The target is a MmcQ/YjbR family DNA-binding protein from Mucilaginibacter: MPKTIITGKKVTDLETARKIVLAQPETEEFDHFGRPAFRIKKKRVFATLWPAENRMMVKLTPIDQSVFNSFDPAIFYPVQNKWGLDGATFVELSKVRLDMLEDVIHTAWETANTKPTKNKKL

The starting binder is a nanobody, numbered sequentially along its chain: QLQLVESGGGLVQAGGSLRLSCTASGSADAMGWFRQGPGKEREFVASINVGSGTTYYVDSVKGRFTISRDNAKNTLYLQMNSLKSEDTAVYYCAAVVWRPGRRSIHWGKGTRVTVSS

Modelled complex:
Amino acid sequence: MPKTIITGKKVTDLETARKIVLAQPETEEFDHFGRPAFRIKKKRVFATLWPAENRMMVKLTPIDQSVFNSFDPAIFYPVQNKWGLDGATFVELSKVRLDMLEDVIHTAWETANTKPTKNKKL
Amino acid sequence: QLQLVESGGGLVQAGGSLRLSCTASGSADAMGWFRQGPGKEREFVASINVGSGTTYYVDSVKGRFTISRDNAKNTLYLQMNSLKSEDTAVYYCAAVVWRPGRRSIHWGKGTRVTVSS
Repeated sequence: MPKTIITGKKVTDLETARKIVLAQPETEEFDHFGRPAFRIKKKRVFATLWPAENRMMVKLTPIDQSVFNSFDPAIFYPVQNKWGLDGATFVELSKVRLDMLEDVIHTAWETANTKPTKNKKL
Repeated sequence: QLQLVESGGGLVQAGGSLRLSCTASGSADAMGWFRQGPGKEREFVASINVGSGTTYYVDSVKGRFTISRDNAKNTLYLQMNSLKSEDTAVYYCAAVVWRPGRRSIHWGKGTRVTVSS
């Protein structure tokens, strides 16, 4: 009796996400309450991995969060708490295209690396 | 150079209605409305995915605002009903274009909505 047939889980995208995050300049990984987290050295966290759920969280501005969410909310959606109101955004790794994953990770890195930039009014 | 031109703002009493329009000079993958109230940061109001037609709303406007698009006229609409004083803001049309490497976001100049009690 095959008591434990373990089918492959969707974990290939976690390693891809990790590689893209660590390729960002001056980025280091650390443990944040049992989850891999990433920050710019001497600055703030911009991403965490959620291995059990096969997703990641990135910290975006609320405007950037809305932009990604408007593309596909099944892929990019706010964290369901106060952090989500401040721009914390889940990314569904099994669904996201590679180019969009690169974009959202770099966007989160830019947000953490630069002073807040206000959108200009025309 | 994608350009967005909003219209339809104005002064309205609480409980009233307004319809905002935004005409785009070119194609976008998603369009939406953001607003900026006095002394506040610009915030999301509603969006529509141009390809799928799927819409999204901030909770405070659900049931009162409806976003829609006329594909033939390349025009985005926001029907605002049951307006409240907290809806007072400059409303900005936005369009998102996905490009290899990076998306871009384009903004209109805004149209003012004032809701009086």

All structures and effects on binding here are a model's predictions, presumably reasonable but not measured.

The first design makes R99G in the binder's CDR3 loop, where the arginine has no steady target contact. The R99G variant should bind more tightly than the starting nanobody, and it becomes the current lead. G99 only grazes target R97 and D99, but binder T54, W98 and R102 gain packing on target P73, V67 and D103, respectively. Glycine may let the loop settle closer.

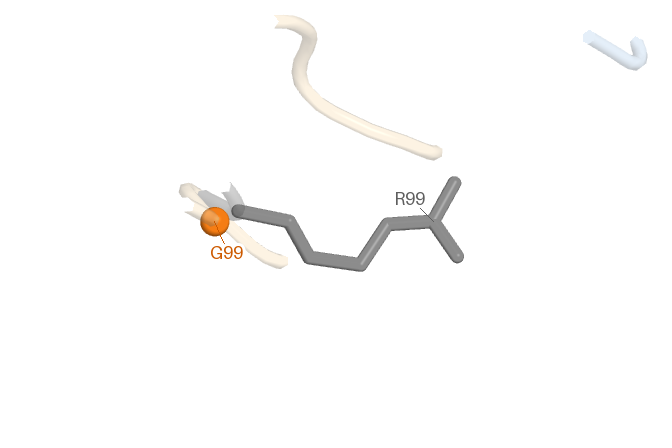
Close-up of R99G, with the old side chain gray and the new one orange; target residues, blue elsewhere, are too distant to be drawn. Throughout, dashed lines are the polar contacts of just the one model drawn; the text follows the consensus of the predictions, so the two can differ.

Next comes A30Y+S47K+Y56R. Binder A30 and S47 brush target S70, while binder Y56 rests on target N69. I'd call this a heavy loser for predicted binding. The model finds no reliable pose, perhaps because the larger residues crowd target S70, though no single mutation can be blamed.

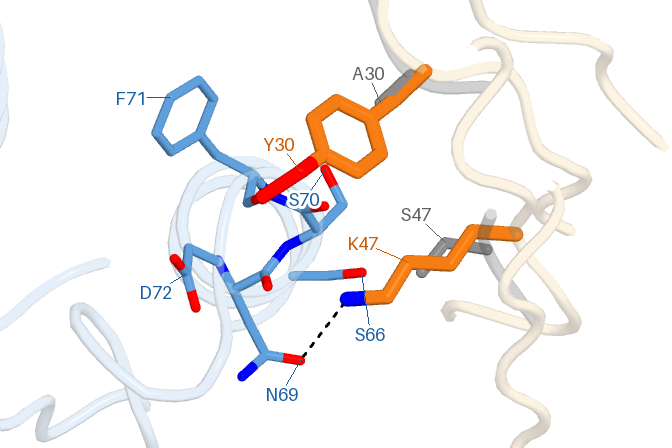
A30Y and S47K, with target S66, N69, S70 and F71.

In S47L+T54W+R103Y, the serine grazes target S70 and the threonine meets target P73. The arginine forms salt bridges with target D64 and D103, lies against target F68 and hydrogen-bonds to target T107. Placed in the current lead, these mutations leave predicted binding about where it was, and are dropped. L47 packs against target S66 and S70, W54 stays on target P73, and Y103 meets target V67 and F68 and hydrogen-bonds to target D64. New packing may offset lost charge pairing.

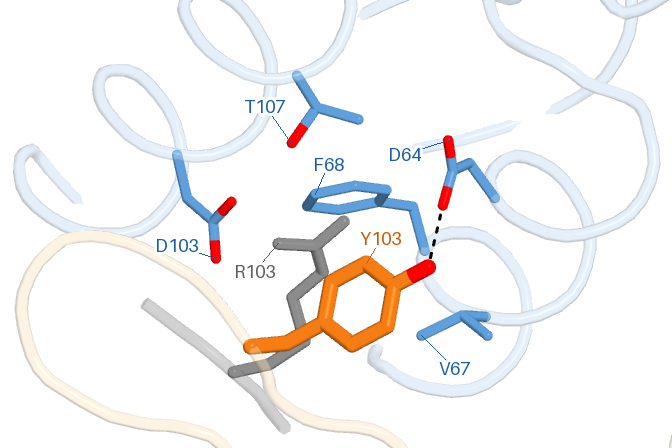
R103Y, with target D64, V67, F68 and D103.

W98Y+G101Y+R102Q alters CDR3. Binder W98 covers target V67, F68, F71 and M100, the glycine skims target D99 and D103, and the arginine pairs with target D103 and E110. Here the mutations sharply lower predicted binding. No dependable pose emerges; shrinking the hydrophobic ring, crowding the loop or removing the charge could each contribute.

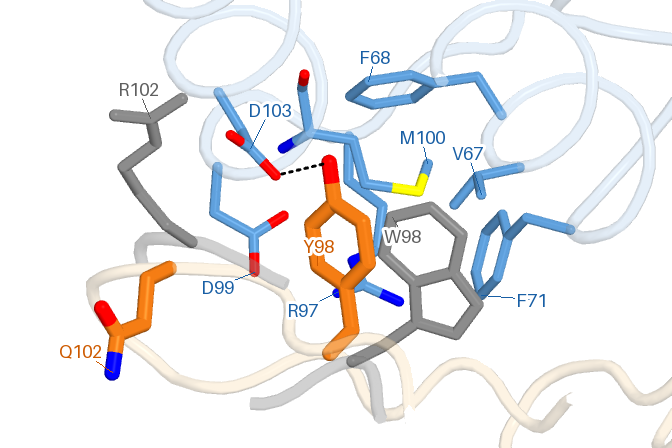
W98Y and R102Q, with target V67, F68, F71, M100 and D103.

S52D+V96I+R103H replaces a serine with no steady contact, a valine on target V67, and the arginine bridging target D64 and D103. In the model, this renders the binder about as sticky as before, so the current lead stays. D52 makes no steady contact either, and I96 remains on target V67. H103 packs against target V67, F68, D103 and T107 and hydrogen-bonds to that aspartate, possibly compensating for the salt bridges.

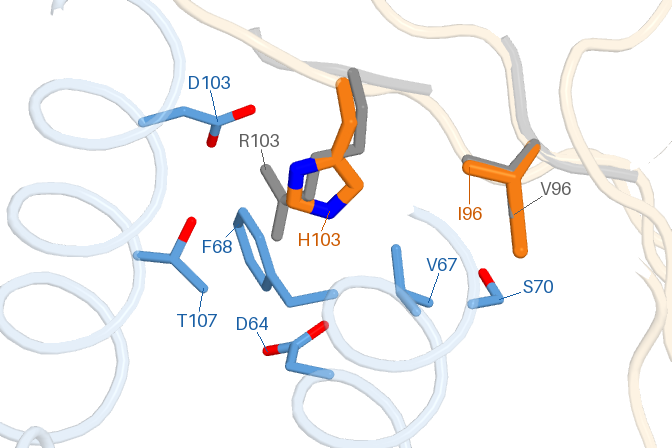
R103H and V96I, with target V67, F68, D103 and T107.

A28S+V96I+R103H changes the same valine and arginine, along with a CDR1 alanine that lacks steady contact. This variant should bind more tightly than the current lead, and takes its place. I96 and H103 sit much as in the previous design, and binder R102 again reaches target H106. The two designs differ only at binder positions 28 and 52, both off the interface, so contacts do not explain their different outcomes.

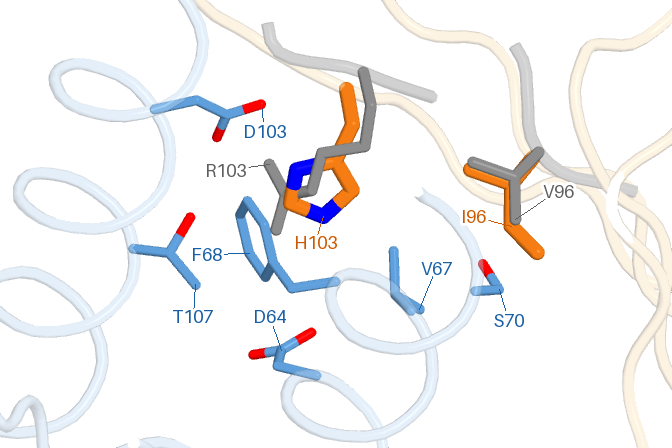
R103H and V96I, with target D64, V67, F68 and D103.

In S52G+T54S+I105L, the serine has no steady partner, the threonine touches target P73 and the isoleucine touches target V67. I'd call this a loser for predicted binding. L105 keeps target V67 and binder S47 gains a hydrogen bond to target S70, while S54 loses target P73. Which mutation is responsible is unclear.

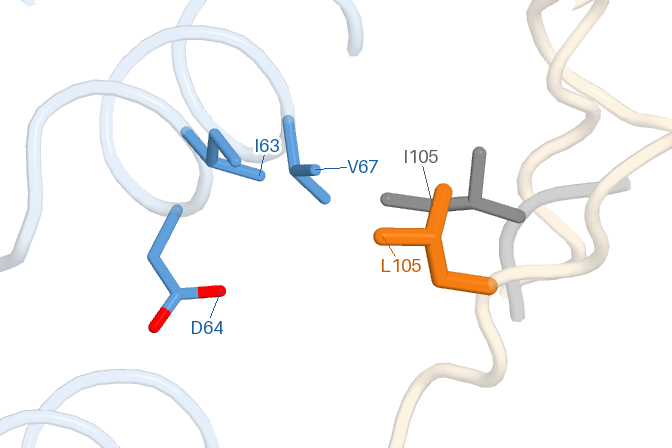
I105L, with target I63, D64 and V67.

S47D+I96N+G101S changes the serine near target S70, the isoleucine on target V67 and the glycine skimming target D99, E102 and D103. Placed in the current lead, it leaves modelled binding roughly unchanged and is not kept. D47 meets target S70, and N96 hydrogen-bonds to that serine while touching target V67 and F71. Binder position 96 seems to tolerate a polar group that finds a partner.

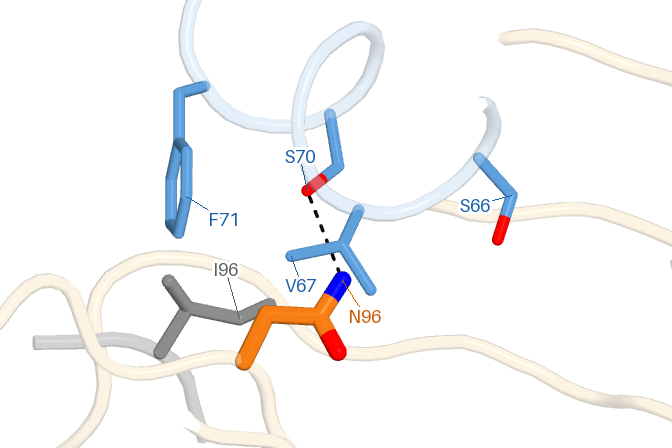
I96N, with target S66, V67, S70 and F71.

H103A removes the ring that lies against target V67, F68 and D103 and hydrogen-bonds to the aspartate. Here the mutation greatly lowers predicted binding. Alanine retains only the backbone hydrogen bond to target D103. Because it is the sole change, this is good evidence that the histidine side chain matters in the model.

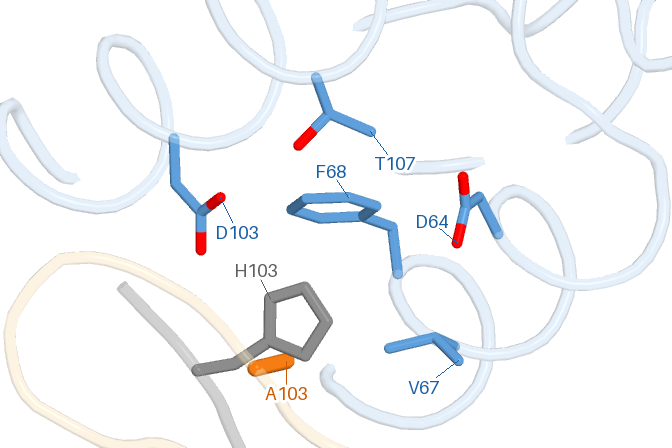
H103A, with target V67, F68 and D103.

S47G+I96L+W98R replaces the serine near target S70, the isoleucine on target V67 and the tryptophan spanning target V67, F68, F71 and M100. It is predicted to render the binder far less sticky. The complex has no trustworthy pose. A charge on that hydrophobic patch is a plausible cause, although W98R is not tested alone.

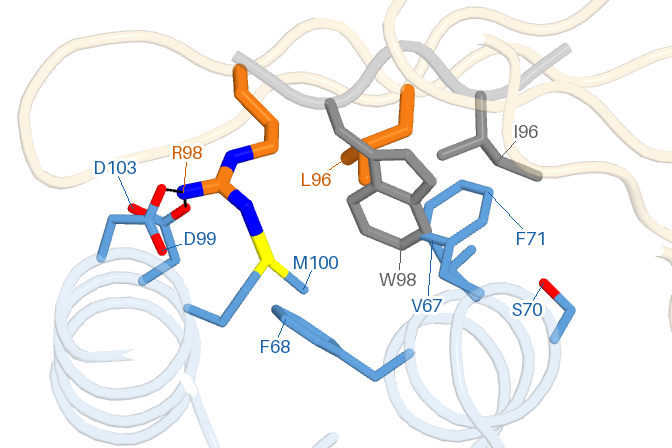
W98R and I96L, with target V67, F68, F71 and M100.

In T54S+G99E+H103R, the threonine touches target P73, the glycine grazes target D99, and the histidine meets target V67, F68 and D103. This variant should bind much less tightly than the current lead. S54 loses its contact, and E99 brings a negative charge near target D99. Binder R103 makes a salt bridge to target D103 but lacks the backbone hydrogen bond and the packing on target V67. Both repulsion and poorer fit may contribute.

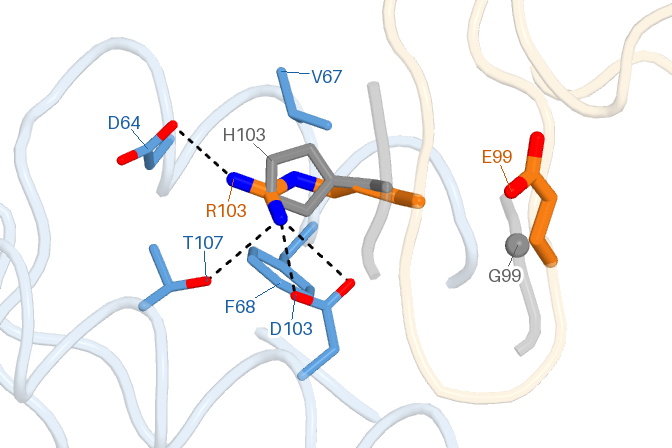
H103R and G99E, with target V67, F68, D103 and T107.

N49S shortens a CDR2 asparagine that hydrogen-bonds to the backbone of target S70 and F71. I'd call N49S a loser for predicted binding. Serine only brushes target S70, and binder Y56 replaces binder T54 against target P73. The shorter side chain probably cannot reach the backbone groups that the amide holds.

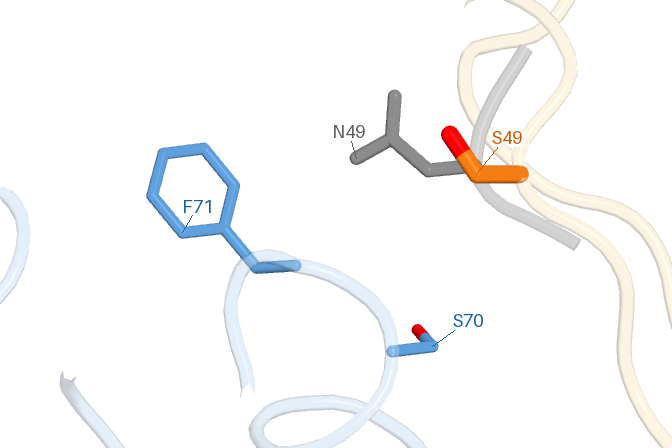
N49S, with target S70 and F71.

S28A+T54S+I105L reverts the serine in CDR1, which has no steady contact, and changes the residues touching target P73 and V67. Placed in the current lead, it shifts predicted binding favorably, and all three mutations are carried forward. L105 holds target V67, S54 releases target P73, and binder S47 gains a hydrogen bond to target S70. The same changes accompany the unfavorable S52G+T54S+I105L, so they do not explain the gain. Binder positions 28 and 52 may instead act through loop shape.

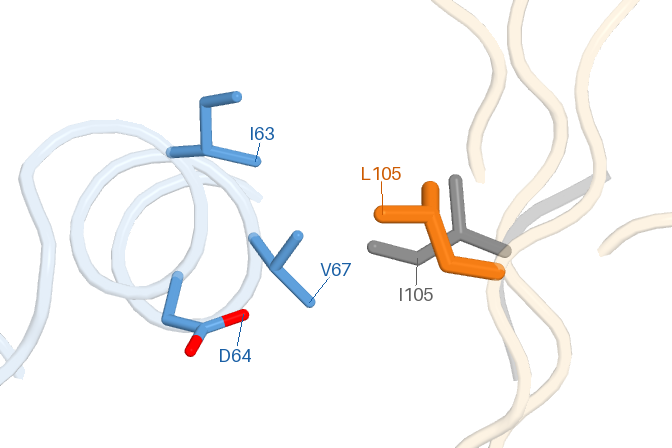
I105L, with target I63, D64 and V67.

H103R now comes alone, replacing the histidine on target V67, F68 and D103. Here the mutation lowers computed binding steeply. Arginine regains salt bridges with target D64 and D103 but misses target V67, and binder F34 and N49 also give up contacts. In this background, a compact ring appears to be worth more than extra charge pairs.

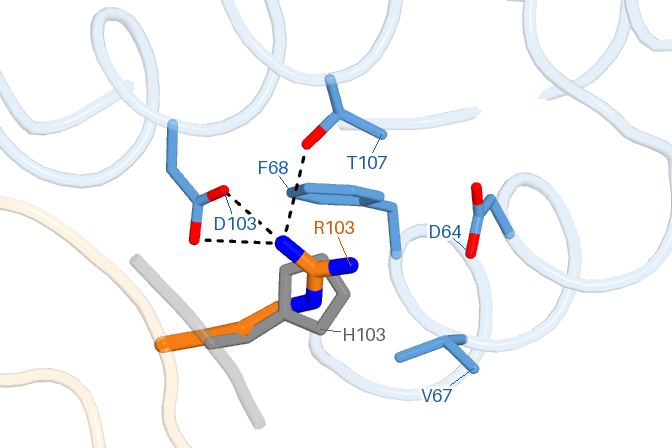
H103R, with target D64, V67, F68 and D103.

In S47G+G101V+R102I, the serine hydrogen-bonds to target S70, the glycine skims target D99, E102 and D103, and the arginine packs against and hydrogen-bonds to target H106. The combination is expected to render the binder much less sticky. The model cannot place it with confidence. Lost side-chain hydrogen bonds, or branched residues straining CDR3, could be responsible.

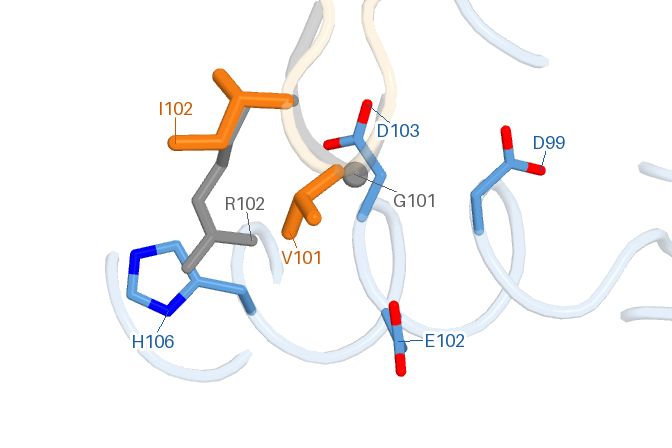
R102I and G101V, with target D99, E102, D103 and H106.

Y56F removes the hydroxyl from a ring resting on target S70 and P73. The Y56F variant should bind about as well as the current lead, which keeps its tyrosine. Phenylalanine makes the same contacts, suggesting that the ring does the work.

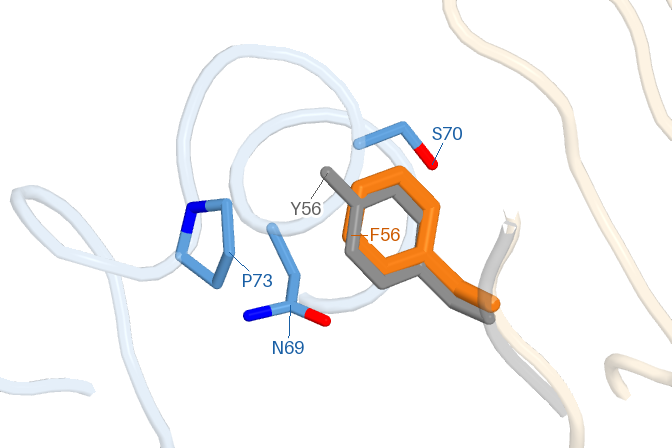
Y56F, with target N69, S70 and P73.

H103L puts an aliphatic side chain where histidine meets target V67, F68 and D103. I'd call H103L a loser for predicted binding, by a wide margin. No convincing pose remains. Hydrophobic bulk alone seems insufficient, since histidine and the earlier tolerated tyrosine both offer a flat ring and a hydrogen-bonding group.

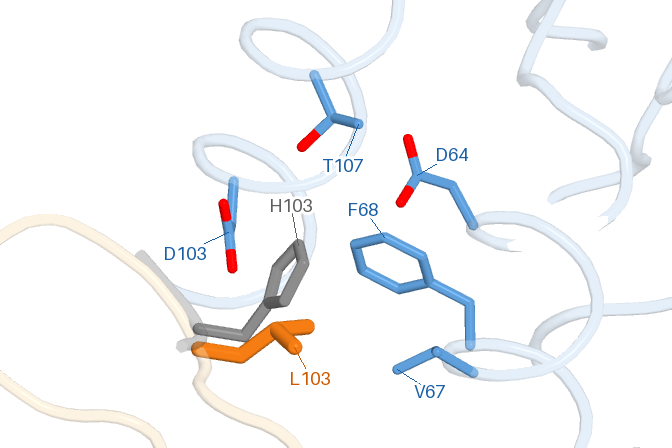
H103L, with target V67, F68 and D103.

The best design overall is T54S+V96I+R99G+R103H+I105L, predicted to bind far better than the starting nanobody and with a confidently modelled interface: QLQLVESGGGLVQAGGSLRLSCTASGSADAMGWFRQGPGKEREFVASINVGSGSTYYVDSVKGRFTISRDNAKNTLYLQMNSLKSEDTAVYYCAAIVWGPGRHSLHWGKGTRVTVSS

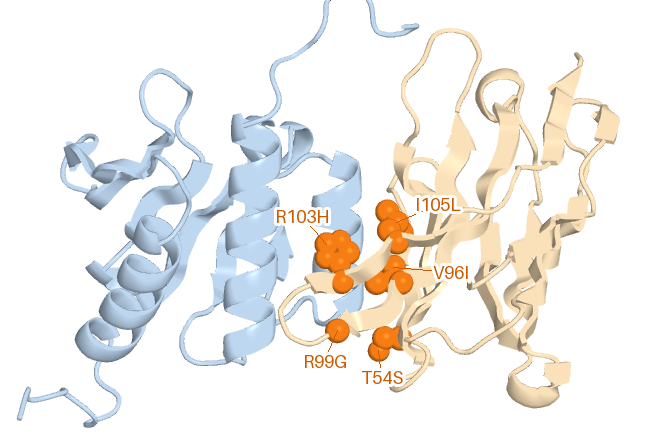
The final complex, with the target pale blue, the binder pale orange and side chains that differ from the start as orange spheres.

The predictions favor a binder that covers the hydrophobic surface of the target's helices. Binder W98 supplies a large aromatic ring for target V67, F71 and M100, while the aliphatic binder residues I96 and L105 also meet target V67. At binder position 103, the preference is for histidine, which combines packing on target V67 and F68 with hydrogen bonding to target D103. From the framework, binder F34, R42 and W107 gather around target I63, and binder F44 rests on target S66.

Around this core, the predictions favor polar side chains of suitable reach: binder N49 for the backbone of target S70 and F71, binder S47 for target S70, and binder R102 for target H106. Glycine suits binder position 99, and either tyrosine or phenylalanine serves at 56.

The clearest choices to avoid in the binder are alanine, leucine or a return to arginine at 103, and serine at 49. Replacing W98 or R102, adding bulk at 101, placing glutamate at 99 and introducing A30Y+S47K+Y56R also look unfavorable in the model, though that evidence comes only from combined mutations.